# Antibody Fv design against CheW

The target is the purine-binding chemotaxis protein CheW from Caldicoprobacter.

Target sequence: MKLPKSSELKQYIVFEIDEEIYAVDVLFVESIERMAQITRVPHSPYEVLGVINLRGDVIPVMSARRVLGYEEIPLTDATRVAIVRHNEYRIGMIVDRVTEILNVPNDKVQWGVEALDGKRKGVISGLINLGDKPVMVMDIPRTLELLLN

Starting Fv, numbered sequentially along each chain: VH: DVQLQESGPSLVKPSQTLSLTCSVTGDSITSGYWSWIRKFPGNRLEYMGYVSKTGRTQYNPSLKSRISITRDTSKNQYYLDLNSVTTEDTATYYCANLPRGYWGQGTLVTVSA VL: DIVLTQSPATLSVTPGNSVSLSCRASQSILIALHWYQQKSHESPRLLIKAASERMSGIPSRFSGSGSGTDFTLSINSVETEDFGMYFCQQAYESPATFGGGTKLEIK

A model of the two together, with the target as the first chain:
């Protein structure tokens, strides 16, 4: 029996922010890193904390908590930096923890949820239903466009 | 208006468990991060740990073998248990929501034979 | 653990004069530094968060500055109600830690 094209699997990296579940298309994720020393850069957007040195490359880093409108909490040993890229942009995204990789059929993602809430408006583009809680799909290209423009 | 209030015994014997309650009004304990902090004689403050929005805990490693922070969401209360106390645990204990800057009035607990 | 070193331990000042209180971190904490005031028999009161953000209701004579490892709380024209203990606290990484305090007292 032949599967429909809409059942093709897409990989997402799943992470937590403020104990809520978010997903990013793995194609936007270069690597998952432990926290590195951040050097502050004046006059950057509120969401951008500074830069890190990743194996000789200077990469800006943003707080996903700030992007999504959550209050900050102290970093822990579970904190990770997802290095995301799109076009010429390469930026670290600090998340509370990274939990798993999901393989999801494209037709199982509900797109067009931009009215979800005001703080997450413009950076969440879809939902994946996993039974207990929906997983919010973060739109990396749009997020980078809004922050780094 | 958010208020936090500590309650519990003011005197605890060595080797016993120190147990305190924080009663929270004006906000739900499921909406934030709720901490215990203590102030020793001599004005040294020590962060002890928190309970999160979903009931996860994070403890100061210096205390993690002795500390337990729990909550009862139906009463809007959270609790501190500190096991095997010594006289060095004598301090004023505060409950707090550190990110928001809310603190209880503090309660002095003396550990003495 | 990140150690915060406050200096001086005690600062005597005549009301009307200005003072600066220092907090130094053992490693960079960016701007994740808070300042508290604690008067006798009271709980700590959050004055400044994130190095420089004055909390609602805090008089404008209080200001914070610094980033990285060196932070300053400034009080312009100290008033009699300002005497008491001042603590810094880092919120950069777990566990949160506090400085040893500066006692501001009348000269």
């Amino acid at each position: 029996m032949k599967l429909p094209k809409s059942s093709e699997l897409k990989q997402y990296i799943v992470f937590e922010i403020d104990e809520e579940i978010y997903a990013v298309d793995v194609l936007f994720v270069e690597s998952i890193e432990r926290m590195a020393q951040i050097t502050r850069v004046p006059h950057s957007p509120y969401e951008v904390l500074g830069v890190i040195n990743l194996r000789g490359d200077v990469i800006p880093v943003m707080s996903a908590r700030r992007v999504l409108g959550y209050e900050e909490i102290p970093l822990t040993d579970a904190t990770r930096v997802a290095i995301v890229r799109h076009n010429e942009y390469r930026i670290g995204m600090i998340v509370d923890r990274v939990t798993e990789i999901l393989n999801v059929p494209n037709d199982k993602v509900q797109w067009g949820v931009e009215a979800l809430d005001g703080k997450r408006k413009g950076v969440i583009s879809g939902l994946i239903n996993l039974g207990d809680k929906p997983v919010m799909v973060m739109d990396i290209p749009r997020t980078l466009e809004l922050l780094l423009n | 208006d958010v208020q936090l209030q500590e309650s519990g015994p003011s005197l605890v014997k060595p080797s016993q468990t120190l147990s305190l309650t924080c009663s929270v009004t004006g906000d739900s304990i499921t909406s934030g991060y709720w901490s215990w902090i203590r102030k020793f004689p001599g004005n040294r403050l020590e962060y002890m740990g928190y309970v999160s929005k979903t009931g996860r805990t994070q403890y100061n490693p210096s205390l993690k073998s002795r500390i337990s922070i729990t909550r009862d969401t139906s009463k809007n209360q959270y609790y501190l248990d500190l096991n095997s106390v010594t006289t060095e645990d004598t301090a004023t204990y505060y409950c707090a929501n550190l990110p928001r800057g809310y603190w209880g009035q503090g309660t002095l607990v003396t550990v003495s034979a | 653990d990140i150690v915060l070193t406050q200096s001086p331990a005690t600062l005597s000042v005549t009301p009307g004069n200005s003072v600066s209180l220092s907090c130094r971190a053992s490693q960079s904490i960016l701007i994740a530094l808070h300042w508290y005031q604690q008067k006798s028999h009271e709980s700590p009161r959050l004055l400044i968060k994130a190095a420089s953000e004055r909390m609602s209701g805090i008089p404008s004579r209080f200001s914070g500055s610094g980033s990285g490892t060196d932070f300053t709380l400034s009080i312009n024209s100290v008033e009699t109600e300002d005497f008491g203990m001042y603590f810094c606290q880092q919120a950069y990484e777990s566990p949160a830690t506090f400085g040893g305090g500066t006692k501001l007292e009348i000269k």

All structures and binding outcomes here are computational predictions, and none comes from an experiment.

1. Light-chain A91->S adds a hydroxyl to a CDR-L3 residue that only grazes target I73 and P74. The predicted effect on binding is strongly detrimental, and the starting design remains the reference, the best design so far. The mutant cannot be placed reliably on the target, and the alanine's faint contacts do not explain so large a loss.

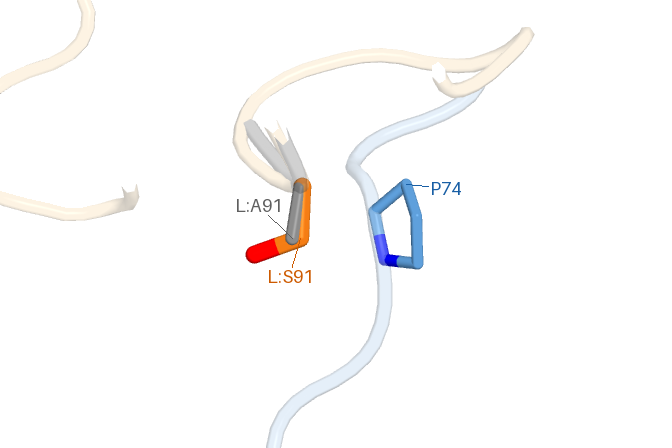
Light-chain A91->S beside target P74, with the old side chain in gray, the new one in orange and the target in blue. These views use one predicted model apiece and draw its polar contacts as dashes; the description keeps to bonds found in a majority of the models.

2. Heavy-chain Y33->P replaces a CDR-H1 tyrosine that hydrogen-bonds to target D18 and R65 and rests against target I73. Modelled with CheW, the mutant is seemingly a much weaker binder and is dropped. No dependable binding orientation emerges. Proline has neither the hydroxyl nor the aromatic ring, and it may also distort the loop.

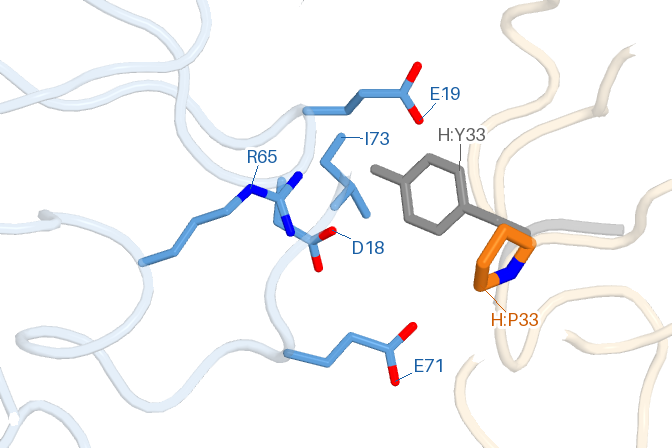
Heavy-chain Y33->P laid onto the reference pose, with target D18, E19, R65, E71 and I73.

3. Heavy-chain S52->E changes a CDR-H2 serine that hydrogen-bonds to target E19. If this substitution goes ahead, the reference is expected to be by far the better binder, so the serine stays. The mutant's placement is uncertain. A longer, negatively charged side chain probably crowds and repels the target glutamate.

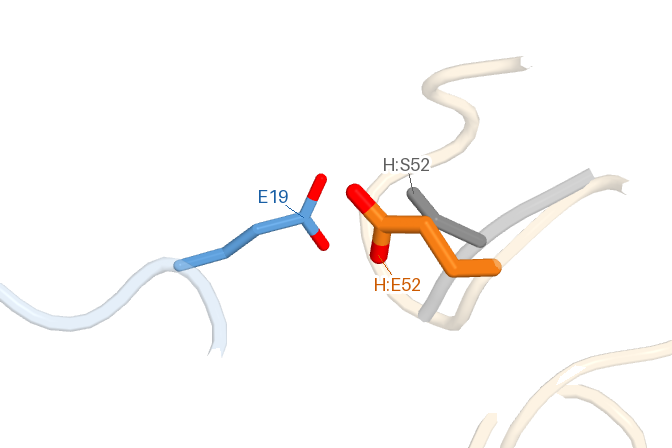
Heavy-chain S52->E laid onto the reference pose, with target E19.

4. Heavy-chain Y33->E puts an acid in place of the tyrosine that meets target D18, R65 and I73. In the prediction, the Fv ends up binding far worse, and the tyrosine is retained. No convincing complex forms. Glutamate could in principle pair with target R65, but it likely repels target D18 and covers target I73 poorly.

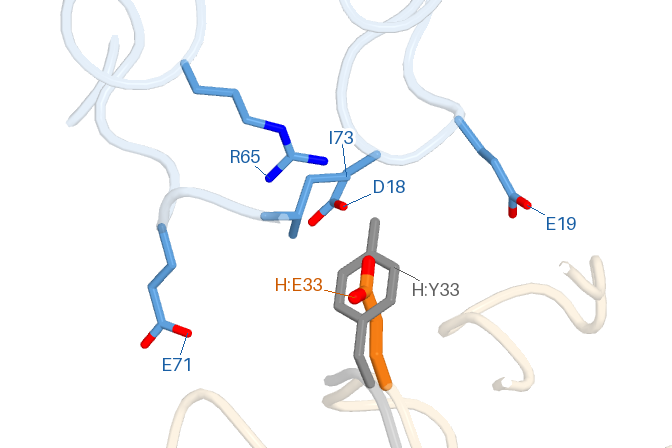
Heavy-chain Y33->E with target D18, E19, R65, E71 and I73.

5. Light-chain E93->D shortens a CDR-L3 side chain that lies against target L75. The substitution greatly weakens predicted binding and is not kept. The model finds no trustworthy fit for the mutant. Since the charge is unchanged, the loss may reflect a shorter reach, with less carbon surface to offer the target leucine.

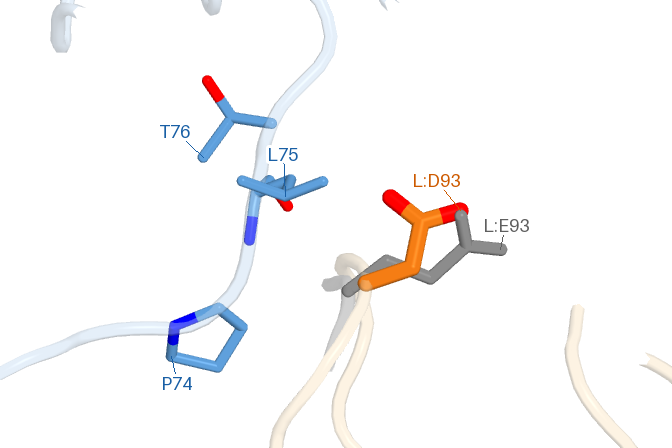
Light-chain E93->D with target P74, L75 and T76.

6. Light-chain A32->Y enlarges a CDR-L1 residue that has no consistent contact with the target. Computed affinity rises sharply, and this mutant becomes the reference. The tyrosine hydrogen-bonds to target R66 and E72 and leans on the latter, while heavy-chain R56 stops packing against target E19. The ring apparently spans a gap that alanine leaves open, bringing a hydroxyl to charged partners.

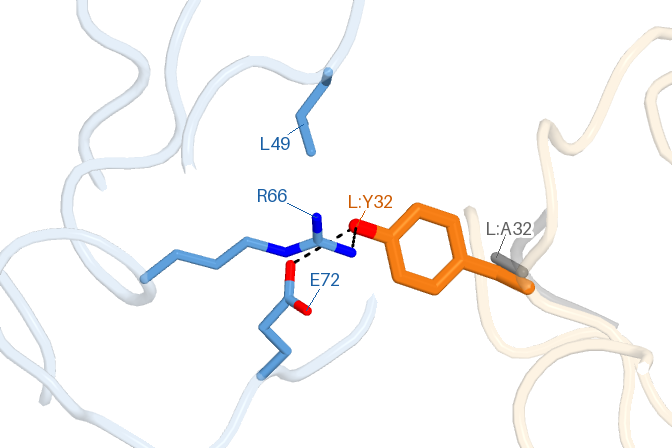
Light-chain A32->Y with target L49, R66 and E72.

7. Light-chain L30->S swaps a CDR-L1 leucine that sits against target I38 for a small polar residue. The computed effect on binding is severely detrimental, and the reference stands. The mutant has no well-defined position on CheW. Serine is probably too short and too polar to preserve the hydrophobic contact.

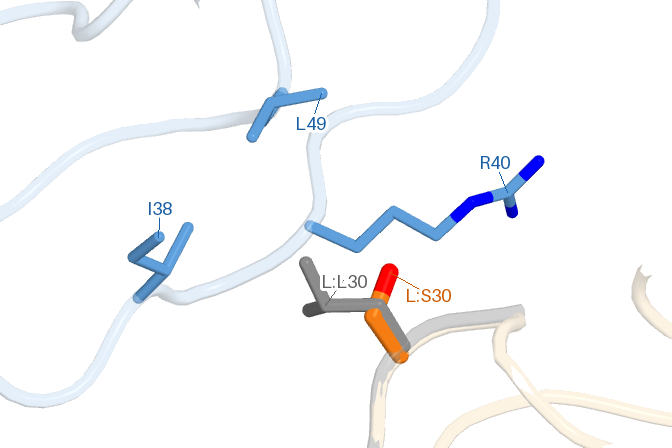
Light-chain L30->S laid onto the reference pose, with target I38, R40 and L49.

8. Heavy-chain G32->Y adds a large side chain at a CDR-H1 position that just brushes target E71. Modelled in complex with the target, the mutant is seemingly a weaker binder and is set aside. The tyrosine likewise only brushes target E71, so the contacts do not account for the decline. The loop may depend on glycine's backbone freedom.

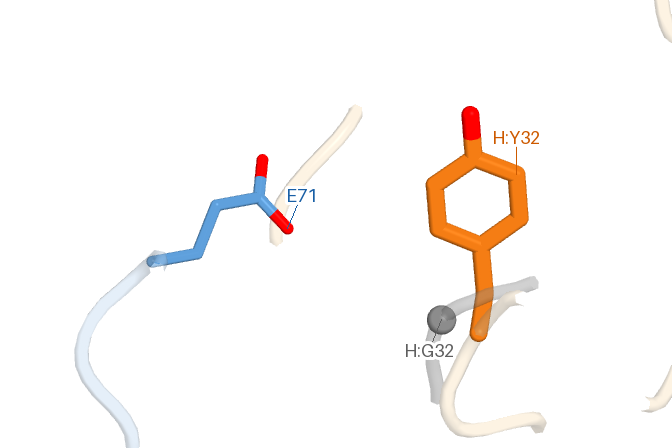
Heavy-chain G32->Y with target E71.

9. Heavy-chain T54->M alters a CDR-H2 threonine that presses against target E19 and hydrogen-bonds to it through both backbone and side chain. With this substitution, the mutant is expected to roughly match the reference, which stays in place. Methionine keeps the backbone bond and the packing but loses the side-chain bond. This suggests that the hydroxyl is dispensable, or that methionine's packing makes up for it.

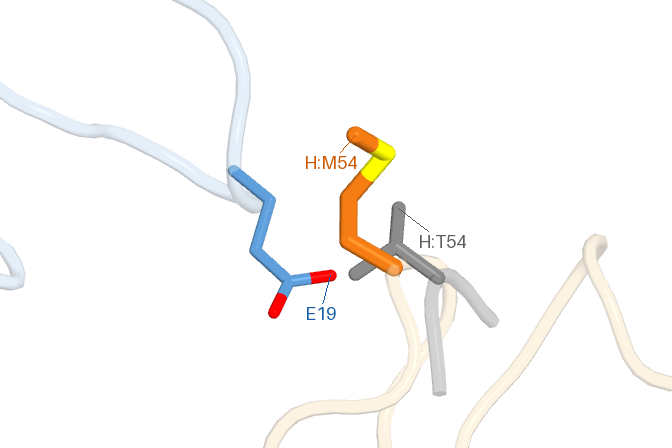
Heavy-chain T54->M with target E19.

10. Light-chain Y92->A trims a CDR-L3 tyrosine that packs against target L75 and shares a backbone-to-backbone hydrogen bond with it. The Fv ends up with far worse predicted binding, so the reference is unchanged. The backbone bond survives, but the packing disappears. Light-chain Y32 also loses its hydrogen bonds to target R66 and E72, while light-chain E53 gains a salt bridge to target R66. The removed ring may therefore both cover the target leucine and help position light-chain Y32.

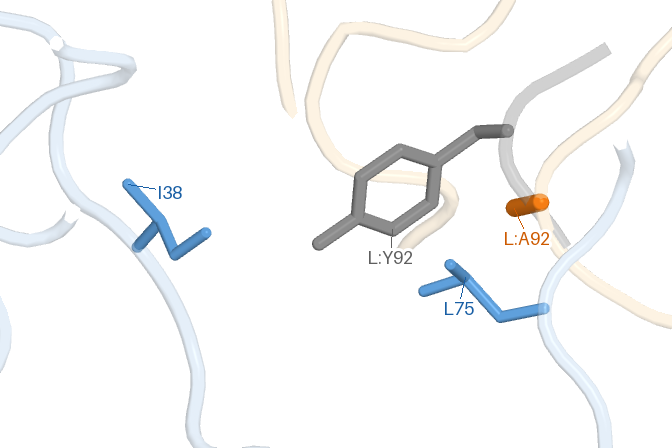
Light-chain Y92->A with target I38 and L75.

11. Light-chain I31->K introduces a positive charge where a CDR-L1 isoleucine rests on target R40. The substitution drastically weakens modelled binding and is discarded. No reliable arrangement of the complex is found. Lysine likely repels the arginine, whereas isoleucine can lie alongside it without an electrostatic cost.

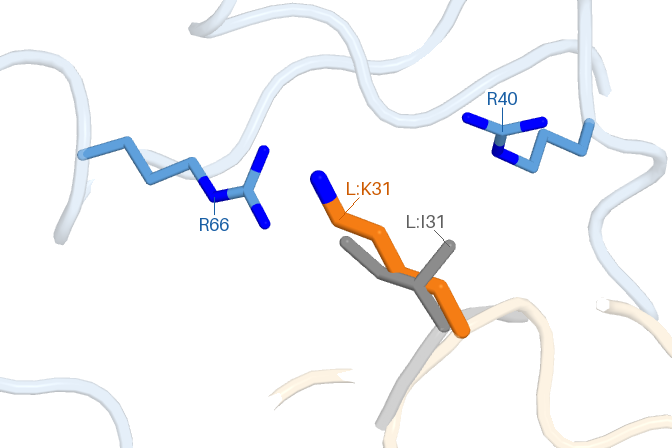
Light-chain I31->K laid onto the reference pose, with target R40 and R66.

12. Light-chain L30->M exchanges the leucine touching target I38 for a longer, unbranched hydrophobic residue. Predicted affinity falls steeply, and the leucine stays. Methionine still contacts target I38 and also reaches target L49, so the contacts alone do not explain the result. Leucine's branched shape and lower flexibility may suit this spot better.

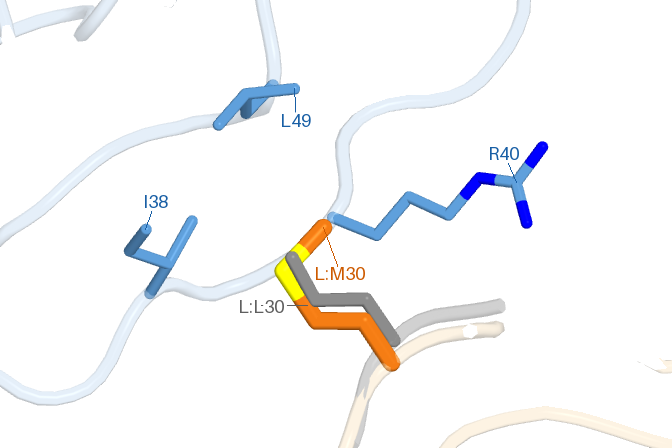
Light-chain L30->M with target I38, R40 and L49.

13. Light-chain E93->Y replaces a glutamate that, in the current reference, only skims target P74 and L75. The predicted effect on binding is favorable, and the mutant, which also carries light-chain Y32, becomes the reference. The new tyrosine lies against target L75 and T76 and hydrogen-bonds to the backbone of target T76 and D77, as well as to the side chain of that aspartate. Its reach and broad surface probably help, consistent with the poor result for the shortening substitution light-chain E93->D.

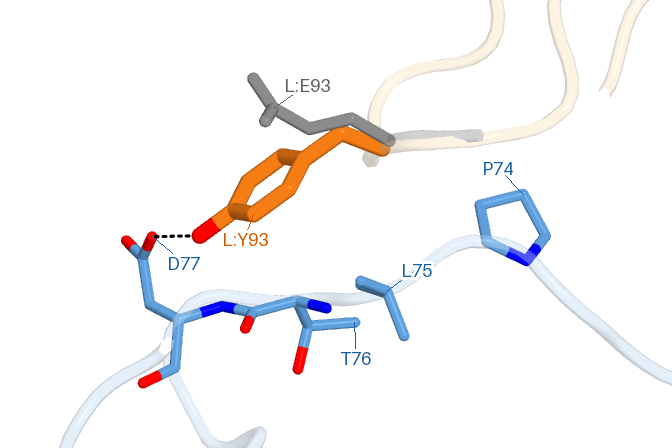
Light-chain E93->Y with target P74, L75, T76 and D77.

14. Heavy-chain Y33->F removes only the hydroxyl from the tyrosine that hydrogen-bonds to target D18 and R65 and covers target I73. In the modelled complex, the mutant is seemingly a weaker binder, and it is not carried forward. Phenylalanine retains the packing but loses the hydrogen bonds. The decline is milder than those with proline or glutamate in the starting design, suggesting that ring and hydroxyl both contribute.

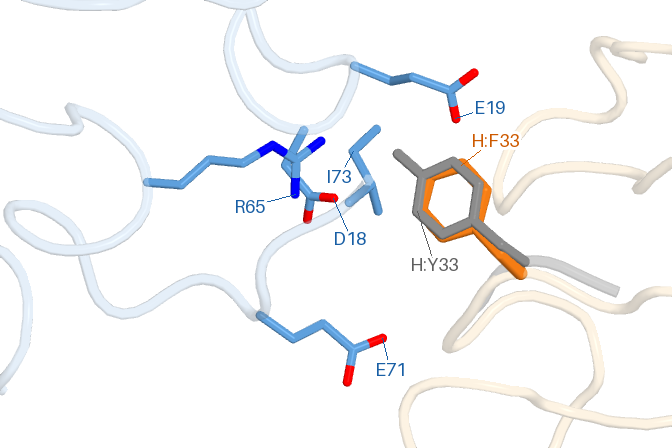
Heavy-chain Y33->F with target D18, E19, R65, E71 and I73.

15. Light-chain A91->S is now made alongside light-chain Y32 and Y93, with the alanine still in marginal contact with target I73 and P74. If the substitution goes ahead, the reference is predicted to be about matched as a binder, and the alanine is kept. Serine makes the same faint contacts. The contrast with mutant 1 may mean that the added tyrosines anchor the complex well enough to tolerate the change.

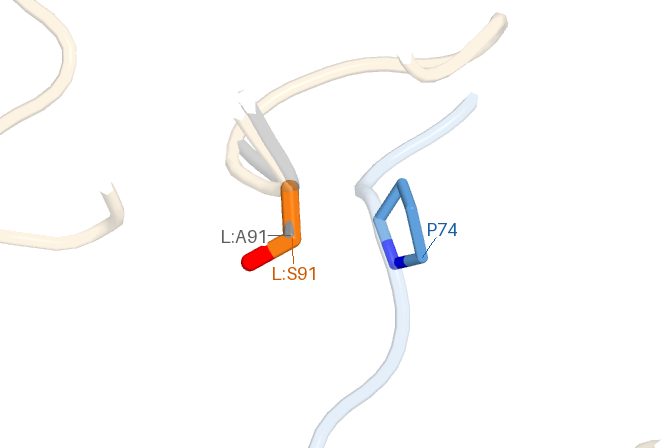
Light-chain A91->S with target P74.

The best design overall is mutant 13, which carries light-chain A32->Y and E93->Y. It is predicted to bind far better than the starting Fv, and its interface is modelled with confidence.

Final Fv: VH: DVQLQESGPSLVKPSQTLSLTCSVTGDSITSGYWSWIRKFPGNRLEYMGYVSKTGRTQYNPSLKSRISITRDTSKNQYYLDLNSVTTEDTATYYCANLPRGYWGQGTLVTVSA VL: DIVLTQSPATLSVTPGNSVSLSCRASQSILIYLHWYQQKSHESPRLLIKAASERMSGIPSRFSGSGSGTDFTLSINSVETEDFGMYFCQQAYYSPATFGGGTKLEIK

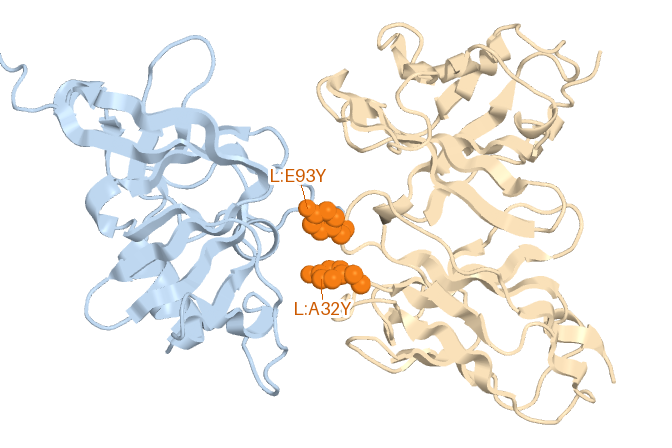
The whole final complex, with the target in pale blue, the Fv in pale orange and the side chains that differ from the start as orange spheres.

On the light chain, the predictions favor tyrosines that combine packing with hydrogen bonding: light-chain Y32 against target R66 and E72, and light-chain Y93 along target L75, T76 and D77. Target L75 also forms backbone hydrogen bonds with light-chain Y92 and S94, and trimming light-chain Y92 to alanine is costly even with its backbone bond intact. Branched hydrophobic residues are preferred at light-chain L30 and I31, facing target I38 and R40 respectively.

On the heavy chain, the predictions favor tyrosine at position 33, with its ring on target I73 and its hydroxyl near target D18 and R65. Heavy-chain S52, K53, T54 and R56 present polar and positive groups to the acidic patch of target E16, D18 and E19, and heavy-chain R100 pairs with target E71. These basic residues are untested by substitution, while heavy-chain position 54 accepts methionine.

The predictions disfavor placing like charges together, as with glutamate at heavy-chain 33 or 52 or lysine at light-chain 31, and they disfavor shortening the side chains at light-chain 30, 92 and 93. Extra reach alone is not enough either, judging by tyrosine at heavy-chain 32 and methionine at light-chain 30. Larger side chains are favored where they both lie against the target and find hydrogen-bond partners.